Nanobody designs against a Mycolicibacter helix-turn-helix protein

The target was a sigma factor-like helix-turn-helix DNA-binding protein from Mycolicibacter, possibly a single domain of it.

Target sequence: MTTDDQARLRFDSASSALHRDLTPNRTTVAAALAQLSAEHRTLLHRAYYYGWSTEQIAVDLEIAEGSVKTQLHYALRTLQQTLRDMGPVP

The site was mostly helical. It took in the stretch from R10 to L22, the loop residues T23 and P24, the tyrosines Y48 and Y49, and a helix face running from H73 to R84.

The binder was a 121-residue nanobody, numbered sequentially along its chain.

Starting sequence: QVQLVESGGGLVQAGGSLRLSCAASGFLFLFRNFAWYRQAPGKEREWVAAIGGLDDATRYADSVKGRFTISRDNAKNTVYLQMNSLKPEDTAVYYCNVDVRPLGGGPKNYWGQGTQVTVSA

Folding the sequences together gives this model.
Amino acid sequence: MTTDDQARLRFDSASSALHRDLTPNRTTVAAALAQLSAEHRTLLHRAYYYGWSTEQIAVDLEIAEGSVKTQLHYALRTLQQTLRDMGPVP
Amino acid sequence: QVQLVESGGGLVQAGGSLRLSCAASGFLFLFRNFAWYRQAPGKEREWVAAIGGLDDATRYADSVKGRFTISRDNAKNTVYLQMNSLKPEDTAVYYCNVDVRPLGGGPKNYWGQGTQVTVSA
């Protein structure tokens, strides 16, 4: 473990805590994700949990990058609608 | 590769306005949380404003509420900070920040190189 890794982790952790205050409650997001198809859930996890690019996702899932972009668009719209339908607390 | 490029900084008189831009590339822009931070000489970096990727909810530090507005343009992959009624105490380097893992998976944040804002009396 290098000094650069430790400094980056500390810096990223502080920023991540701030940004998580802007994301809907983790329980609510998990419940909404559970209502999506397995395909949509996988795409959203790769993109937003792992932080992968559409290129990385395309290679990992062995599908065209254009298909990843299209499916992510639908998966995100579906997630947003599901969160809206659930209301403020699951 | 993830890149954030800030622009729009400069020298402005107190009471003036500036609009900062943060152009993002190398990742899918939608559903990411963005924030602006600033750092004045000899001070710690401080949070200024943030915008949520899912619902565009905005939050502001007390020192800038009513004067600064954060927004985004998804078509241009750009986040803005409109700064009005500027004061000398707003003088700082302004940094854009993005969290590419808003659903968890450990912290993974990226920063731009910053743009200088100088507010003269």

All structures and binding changes here came from computational prediction, and none was measured.

For the first design, F31L+N33D, predicted binding was weaker than the starting nanobody's. In CDR1, F31 had rested against the target's Y48 and L76, while N33 had hydrogen-bonded to the target's T23 and the backbone of H19. Aspartate lacks the amide's hydrogen-bond donor, which may have mattered, but the variant could not be placed reliably.

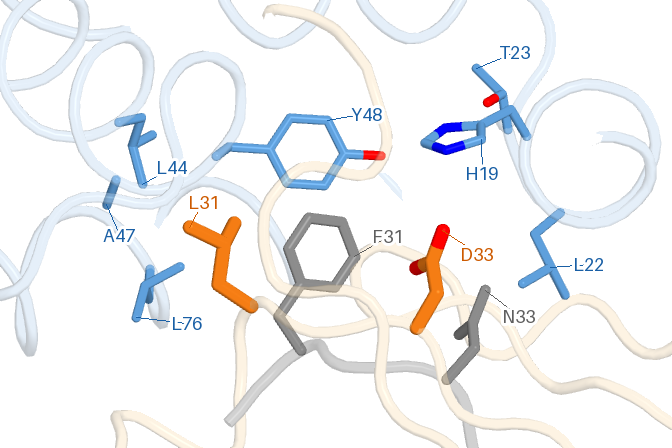
F31L+N33D near target H19, T23, Y48 and L76, with old side chains in gray, new ones in orange and target residues in blue. In every panel, a dashed line is a polar contact in that particular model; some don't hold up in repeat predictions, and the text doesn't count them.

For L30F+D99R+P102R, computed binding to the target was lower. L30 in CDR1 had touched the target's L76, and in CDR3, D99 had met the target's H19 and P102 its Y48. All three replacements were bulkier, so crowding was possible, though there was no dependable structure to check.

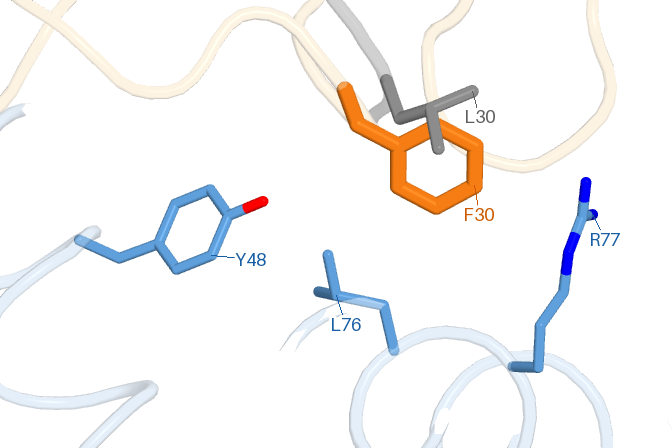
L30F with target Y48, L76 and R77.

With L54I+R101E, the nanobody was predicted to bind more loosely. L54 in CDR2 had sat among the target's P24, Q80 and L83, and R101 in CDR3 had lain along its Y49 and Y50. Branching near the backbone or reversing the charge could each have spoiled the fit. The new arrangement was uncertain.

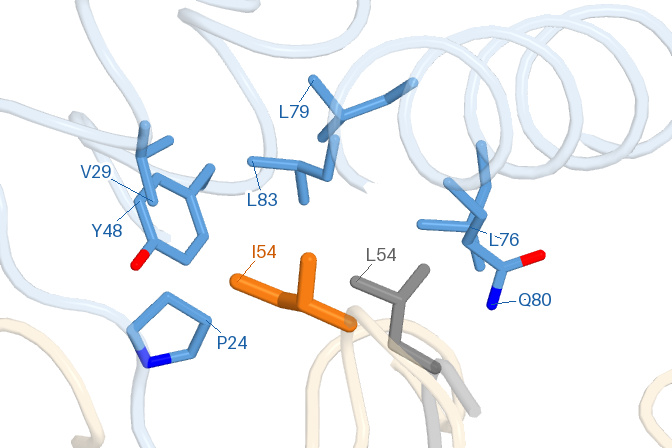
L54I with target P24, Q80 and L83.

R32L+N97Y+R101Q appeared to compromise predicted binding severely. R32 in CDR1 had hydrogen-bonded to the backbone of the target's A47, and N97 in CDR3 to its H19. Leucine cannot make a side-chain hydrogen bond, and tyrosine is much larger than asparagine, but no trustworthy complex emerged to apportion the loss.

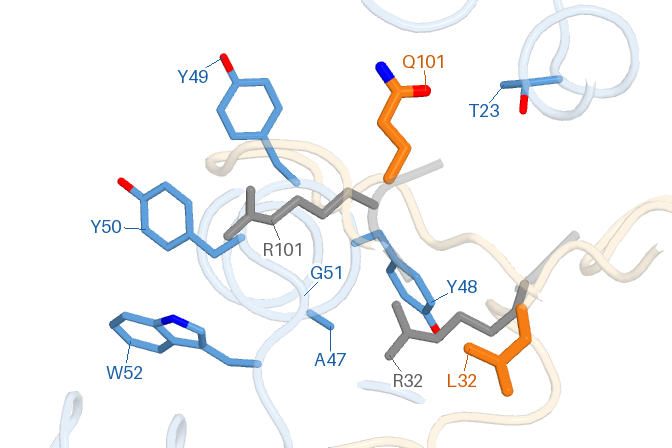
R32L and R101Q laid onto the earlier design's pose, near target A47, Y48, Y49 and Y50.

For N33S+V98T+V100L, we expected weaker binding than the running best's, which was still the starting nanobody. The two CDR3 valines had only grazed the target. Serine may have been too short to reproduce N33's bonds to the target's H19 and T23, although the variant's placement was unresolved.

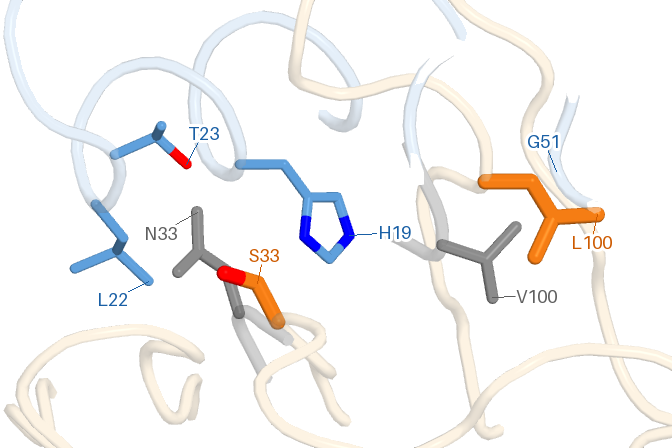
N33S and V100L with target H19, L22, T23 and G51.

For N33V+N109H, modelled binding was lower. Valine removed the polar group at binder position 33, and histidine replaced a CDR3 asparagine that had hydrogen-bonded to the target's S16 and the backbone of D12. Without a reliable model, the two effects could not be separated.

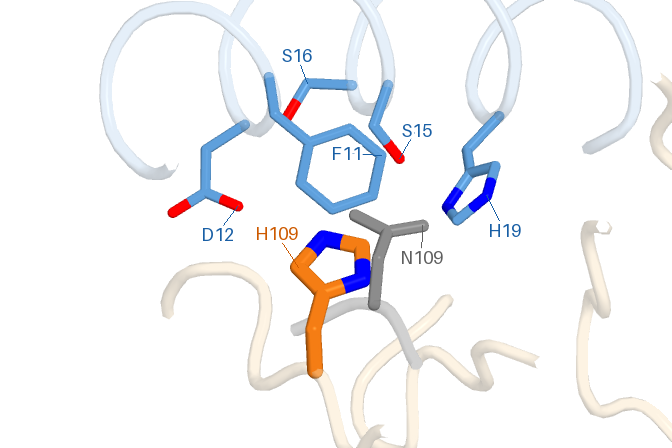
N109H with target D12, S15, S16 and H19.

The A35S+P102A+G104D variant was predicted to hold the target more loosely. The binder's A35 and G104 had made only marginal contact, while P102 had leaned on the target's Y48. Replacing a glycine can restrict a loop's shape, but the variant had no settled position and the contacts did not explain the result.

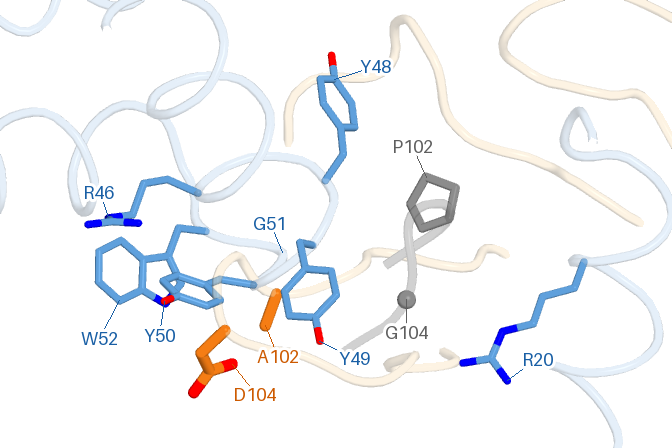
P102A and G104D laid onto the earlier design's pose, near target R20, Y48 and Y49.

L103W+N109L appeared to boost predicted binding. In CDR3, L103 had lain against the target's Y48 and Y49, whereas tryptophan reached V29, L33 and L79 as well as Y48, suggesting that its large ring filled a hydrophobic hollow. L109 gave up the asparagine's hydrogen bonds and settled against the target's S15 and H19. Neither mutation was tested alone, and both were carried forward in the new running best.

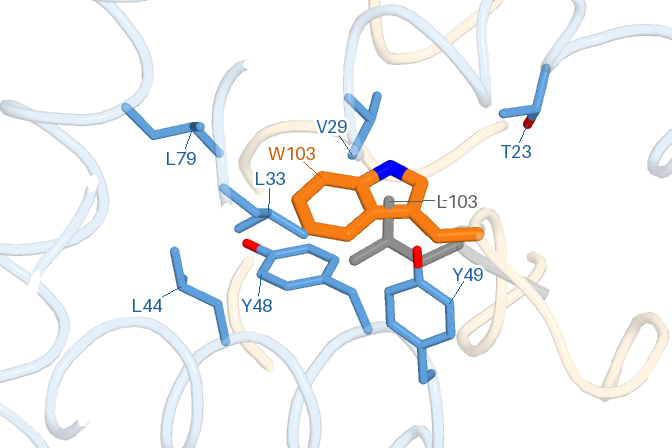
L103W with target V29, L33, Y48 and L79.

For L30E+F31S+G105L, we expected stronger binding than the running best's. E30 kept the backbone hydrogen bond to the target's Y48 and lay against L76 instead of Q80. S31 retained only L76 from the phenylalanine's broad contact patch. In CDR3, L105 made a backbone hydrogen bond to the target's R20, where glycine had made no lasting contact.

Elsewhere, the binder's W103 gained the target's L76, and its G26 formed a backbone bond with T54. Shrinking residue 31 may have let the tryptophan settle differently. All three mutations were kept.

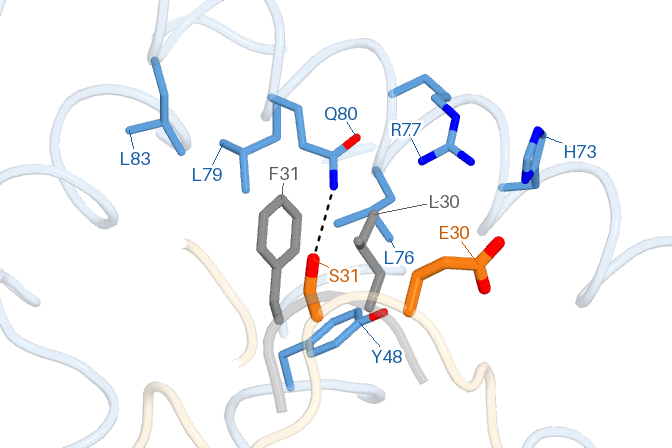
L30E and F31S with target Y48, L76, L79, Q80 and L83.

For G26R+L28V+R32P, computed binding was much lower. These CDR1 positions had supplied the backbone bond to the target's T54, contact with L72 and L76, and the bond to A47, respectively. Losing a flexible glycine while adding a rigid proline may have distorted the loop, but no reliable structure was obtained.

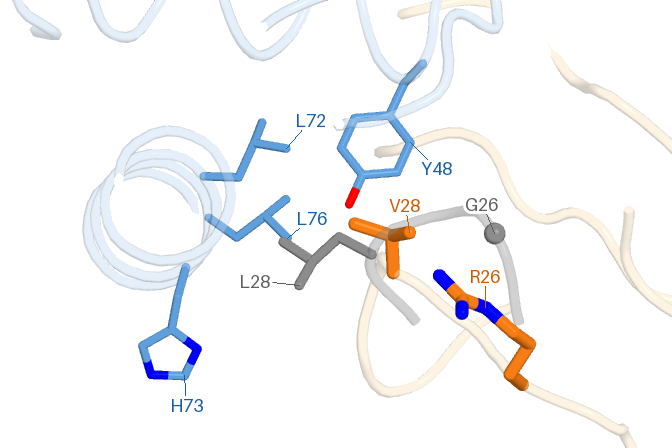
G26R and L28V with target Y48, L72, H73 and L76.

With F27Q+R101V+P107S, the nanobody was predicted to bind far more loosely. Position 27 in CDR1 stayed peripheral. V101 lost the arginine's contact with the target's Y49, Y50 and G51, and S107 in CDR3 kept S16 but lost the proline's hold on H19 and R20. The smaller side chains probably left too much of these surfaces uncovered.

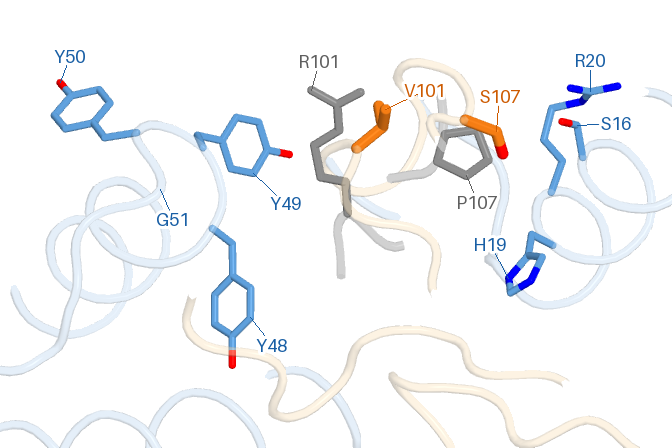
R101V and P107S with target S16, H19, R20, Y49, Y50 and G51.

E30Y+I51F+D99L appeared to compromise modelled binding badly. Y30 added a hydrogen bond to the target's H73, L99 still touched H19, and F51 in CDR2 lost a faint contact with L22. The neighboring binder residue A50 came away from the target's L18 and L22, so the phenylalanine may have disturbed CDR2. The direct contacts alone did not explain so large a drop.

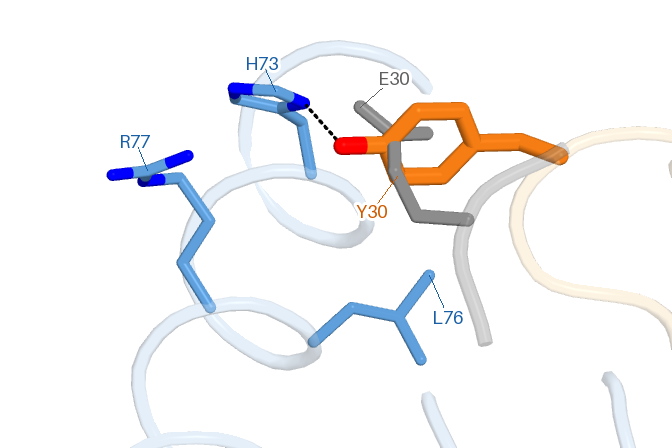
E30Y with target H73, L76 and R77.

For N33L+L54N+P107N, we expected much weaker binding than the running best's. Leucine could not supply N33's bonds to the target's H19 and T23. The two new asparagines replaced nonpolar residues, one just brushing the target's T23 and V29 and the other covering S16, H19 and R20. The variant's placement was too uncertain to read.

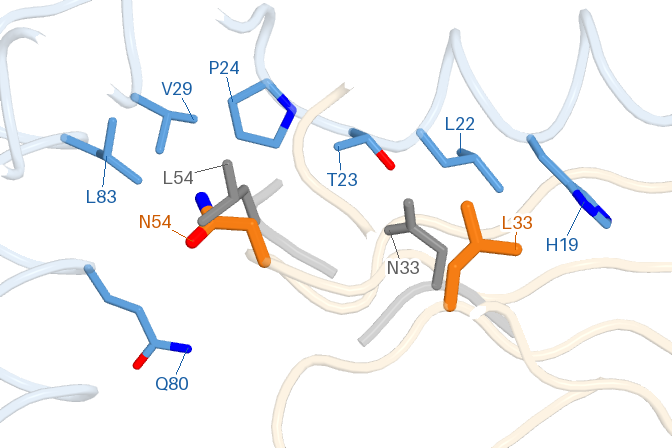
N33L and L54N with target H19, T23, P24 and V29.

For D99I+R101T+W103I, predicted binding was far lower. W103 had spanned the target's V29, Y48, Y49, L76 and L79, a reach that isoleucine was unlikely to match. The side chains facing the target's H19 and Y50 changed too, and no credible complex was found, so the loss could not be pinned on position 103.

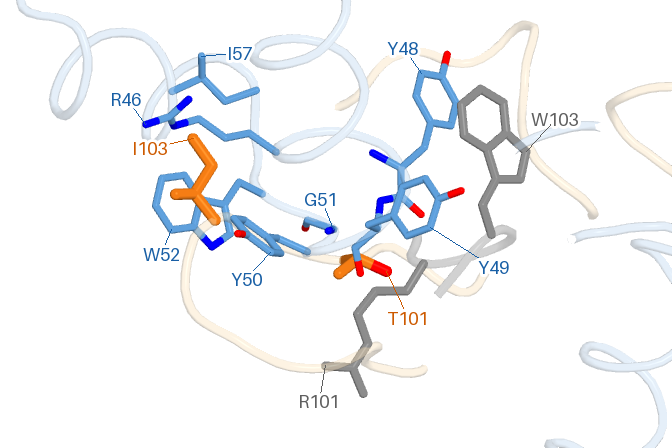
R101T and W103I laid onto the earlier design's pose, near target Y48, Y49, Y50 and G51.

The G26F+V98A+P107S variant was predicted to bind much more loosely. The binder's V98 had been marginal, but G26 had bonded to the target's T54 and P107 had covered S16, H19 and R20. Both residues may also have set their loops' shapes, an idea the unresolved structure could not confirm.

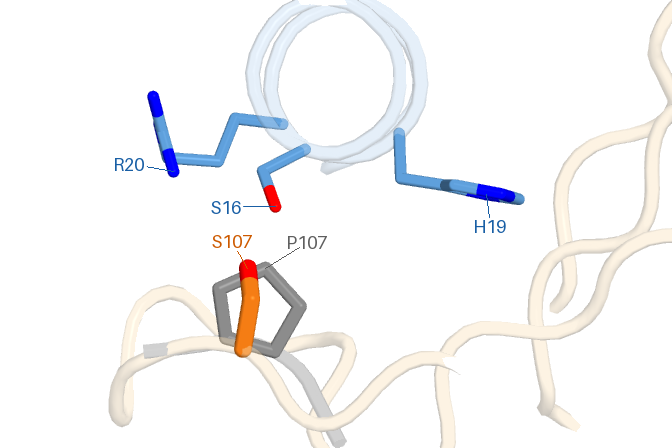
P107S with target S16, H19 and R20.

D55A+V100A+P102G appeared to boost computed binding. In CDR2, A55 sat against the target's P24, which aspartate had only skimmed, and a methyl group plausibly suited that nonpolar ring better. A100 lost contact with the target's G51, and G102 lost contact with Y48 along with backbone bonds to T23 and R26.

In CDR1, the bonds from G26 and R32 also disappeared, while L28 gained the target's A47 and E30 gained H73. A smaller, more flexible CDR3 may have allowed the interface to reseat, though the contacts only partly explained the gain. All three mutations entered the running best.

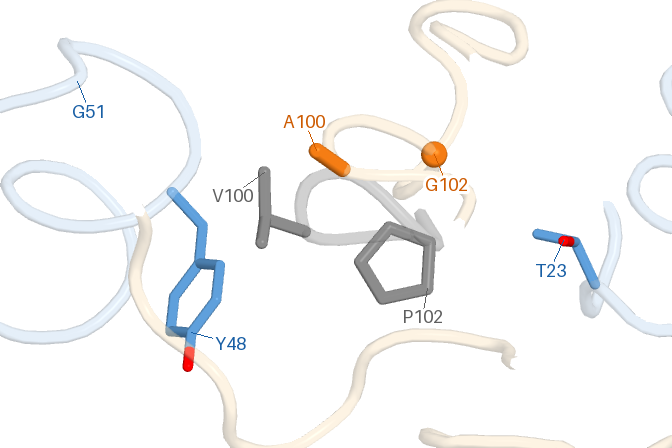
V100A and P102G with target T23, Y48 and G51.

For L28V+D99Y+L109E, we expected far weaker binding than the running best's. The nanobody shifted on the target. V28 touched more residues and Y99 still met the target's H19, but E109 kept only a hydrogen bond to S15 where leucine had covered D12, S15, S16 and H19. A negative charge near the target's D12 may have been unfavorable.

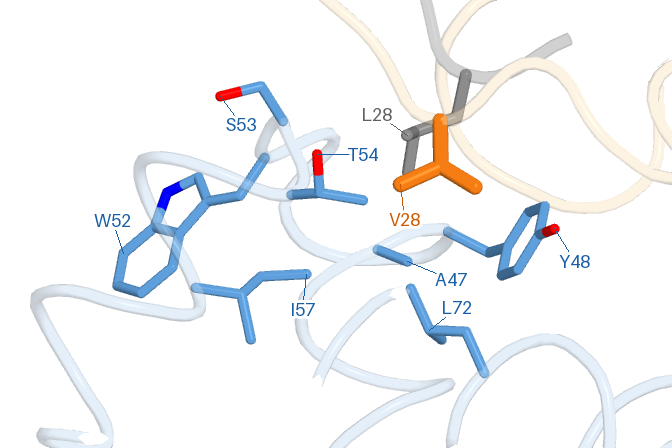
L28V with target A47, Y48, S53 and L72.

The best design overall carried L30E+F31S+D55A+V100A+P102G+L103W+G105L+N109L. It was predicted to bind far better than the starting nanobody, with moderate confidence in its interface.

Final sequence: QVQLVESGGGLVQAGGSLRLSCAASGFLFESRNFAWYRQAPGKEREWVAAIGGLADATRYADSVKGRFTISRDNAKNTVYLQMNSLKPEDTAVYYCNVDARGWGLGPKLYWGQGTQVTVSA

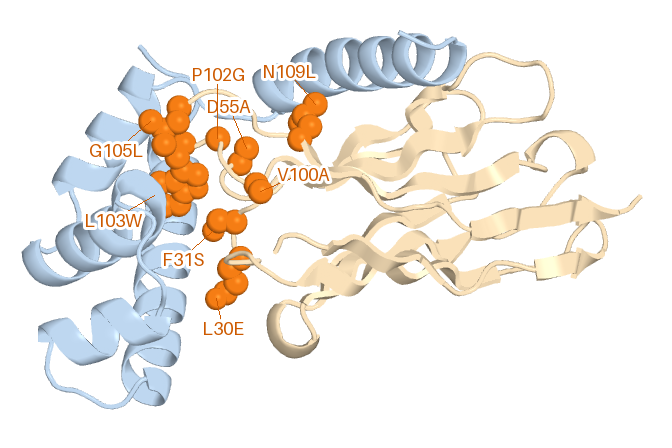
The whole final complex, with the target in pale blue, the binder in pale orange and side chains that differ from the start as orange spheres.

Taken together, the predictions favored a large aromatic residue at binder position 103, set among the target's L44, Y48, Y49, L76 and L79. Along the target's D12 to R20 stretch, they favored nonpolar cover from L109 and P107, with N33 and N97 hydrogen-bonding around H19. Near the target's P24, they favored the nonpolar L54 and A55, flanked by salt bridges from D56 to the target's R84 and from R59 to its D21. The framework residues Y37, R45, W47 and W111 covered the target's F11, S15 and L18.

Small side chains at binder positions 31, 100 and 102 accompanied predicted gains, as did glutamate at 30 and leucine at 105. The predictions argued against replacing N33, D99, R101 or P107, since every design that did so fell back, and likewise against changing G26, L28, R32 or L54. Extra contacts or a new hydrogen bond were not enough on their own. Because mutations always came in groups, these preferences were firmer for the combinations than for any single residue.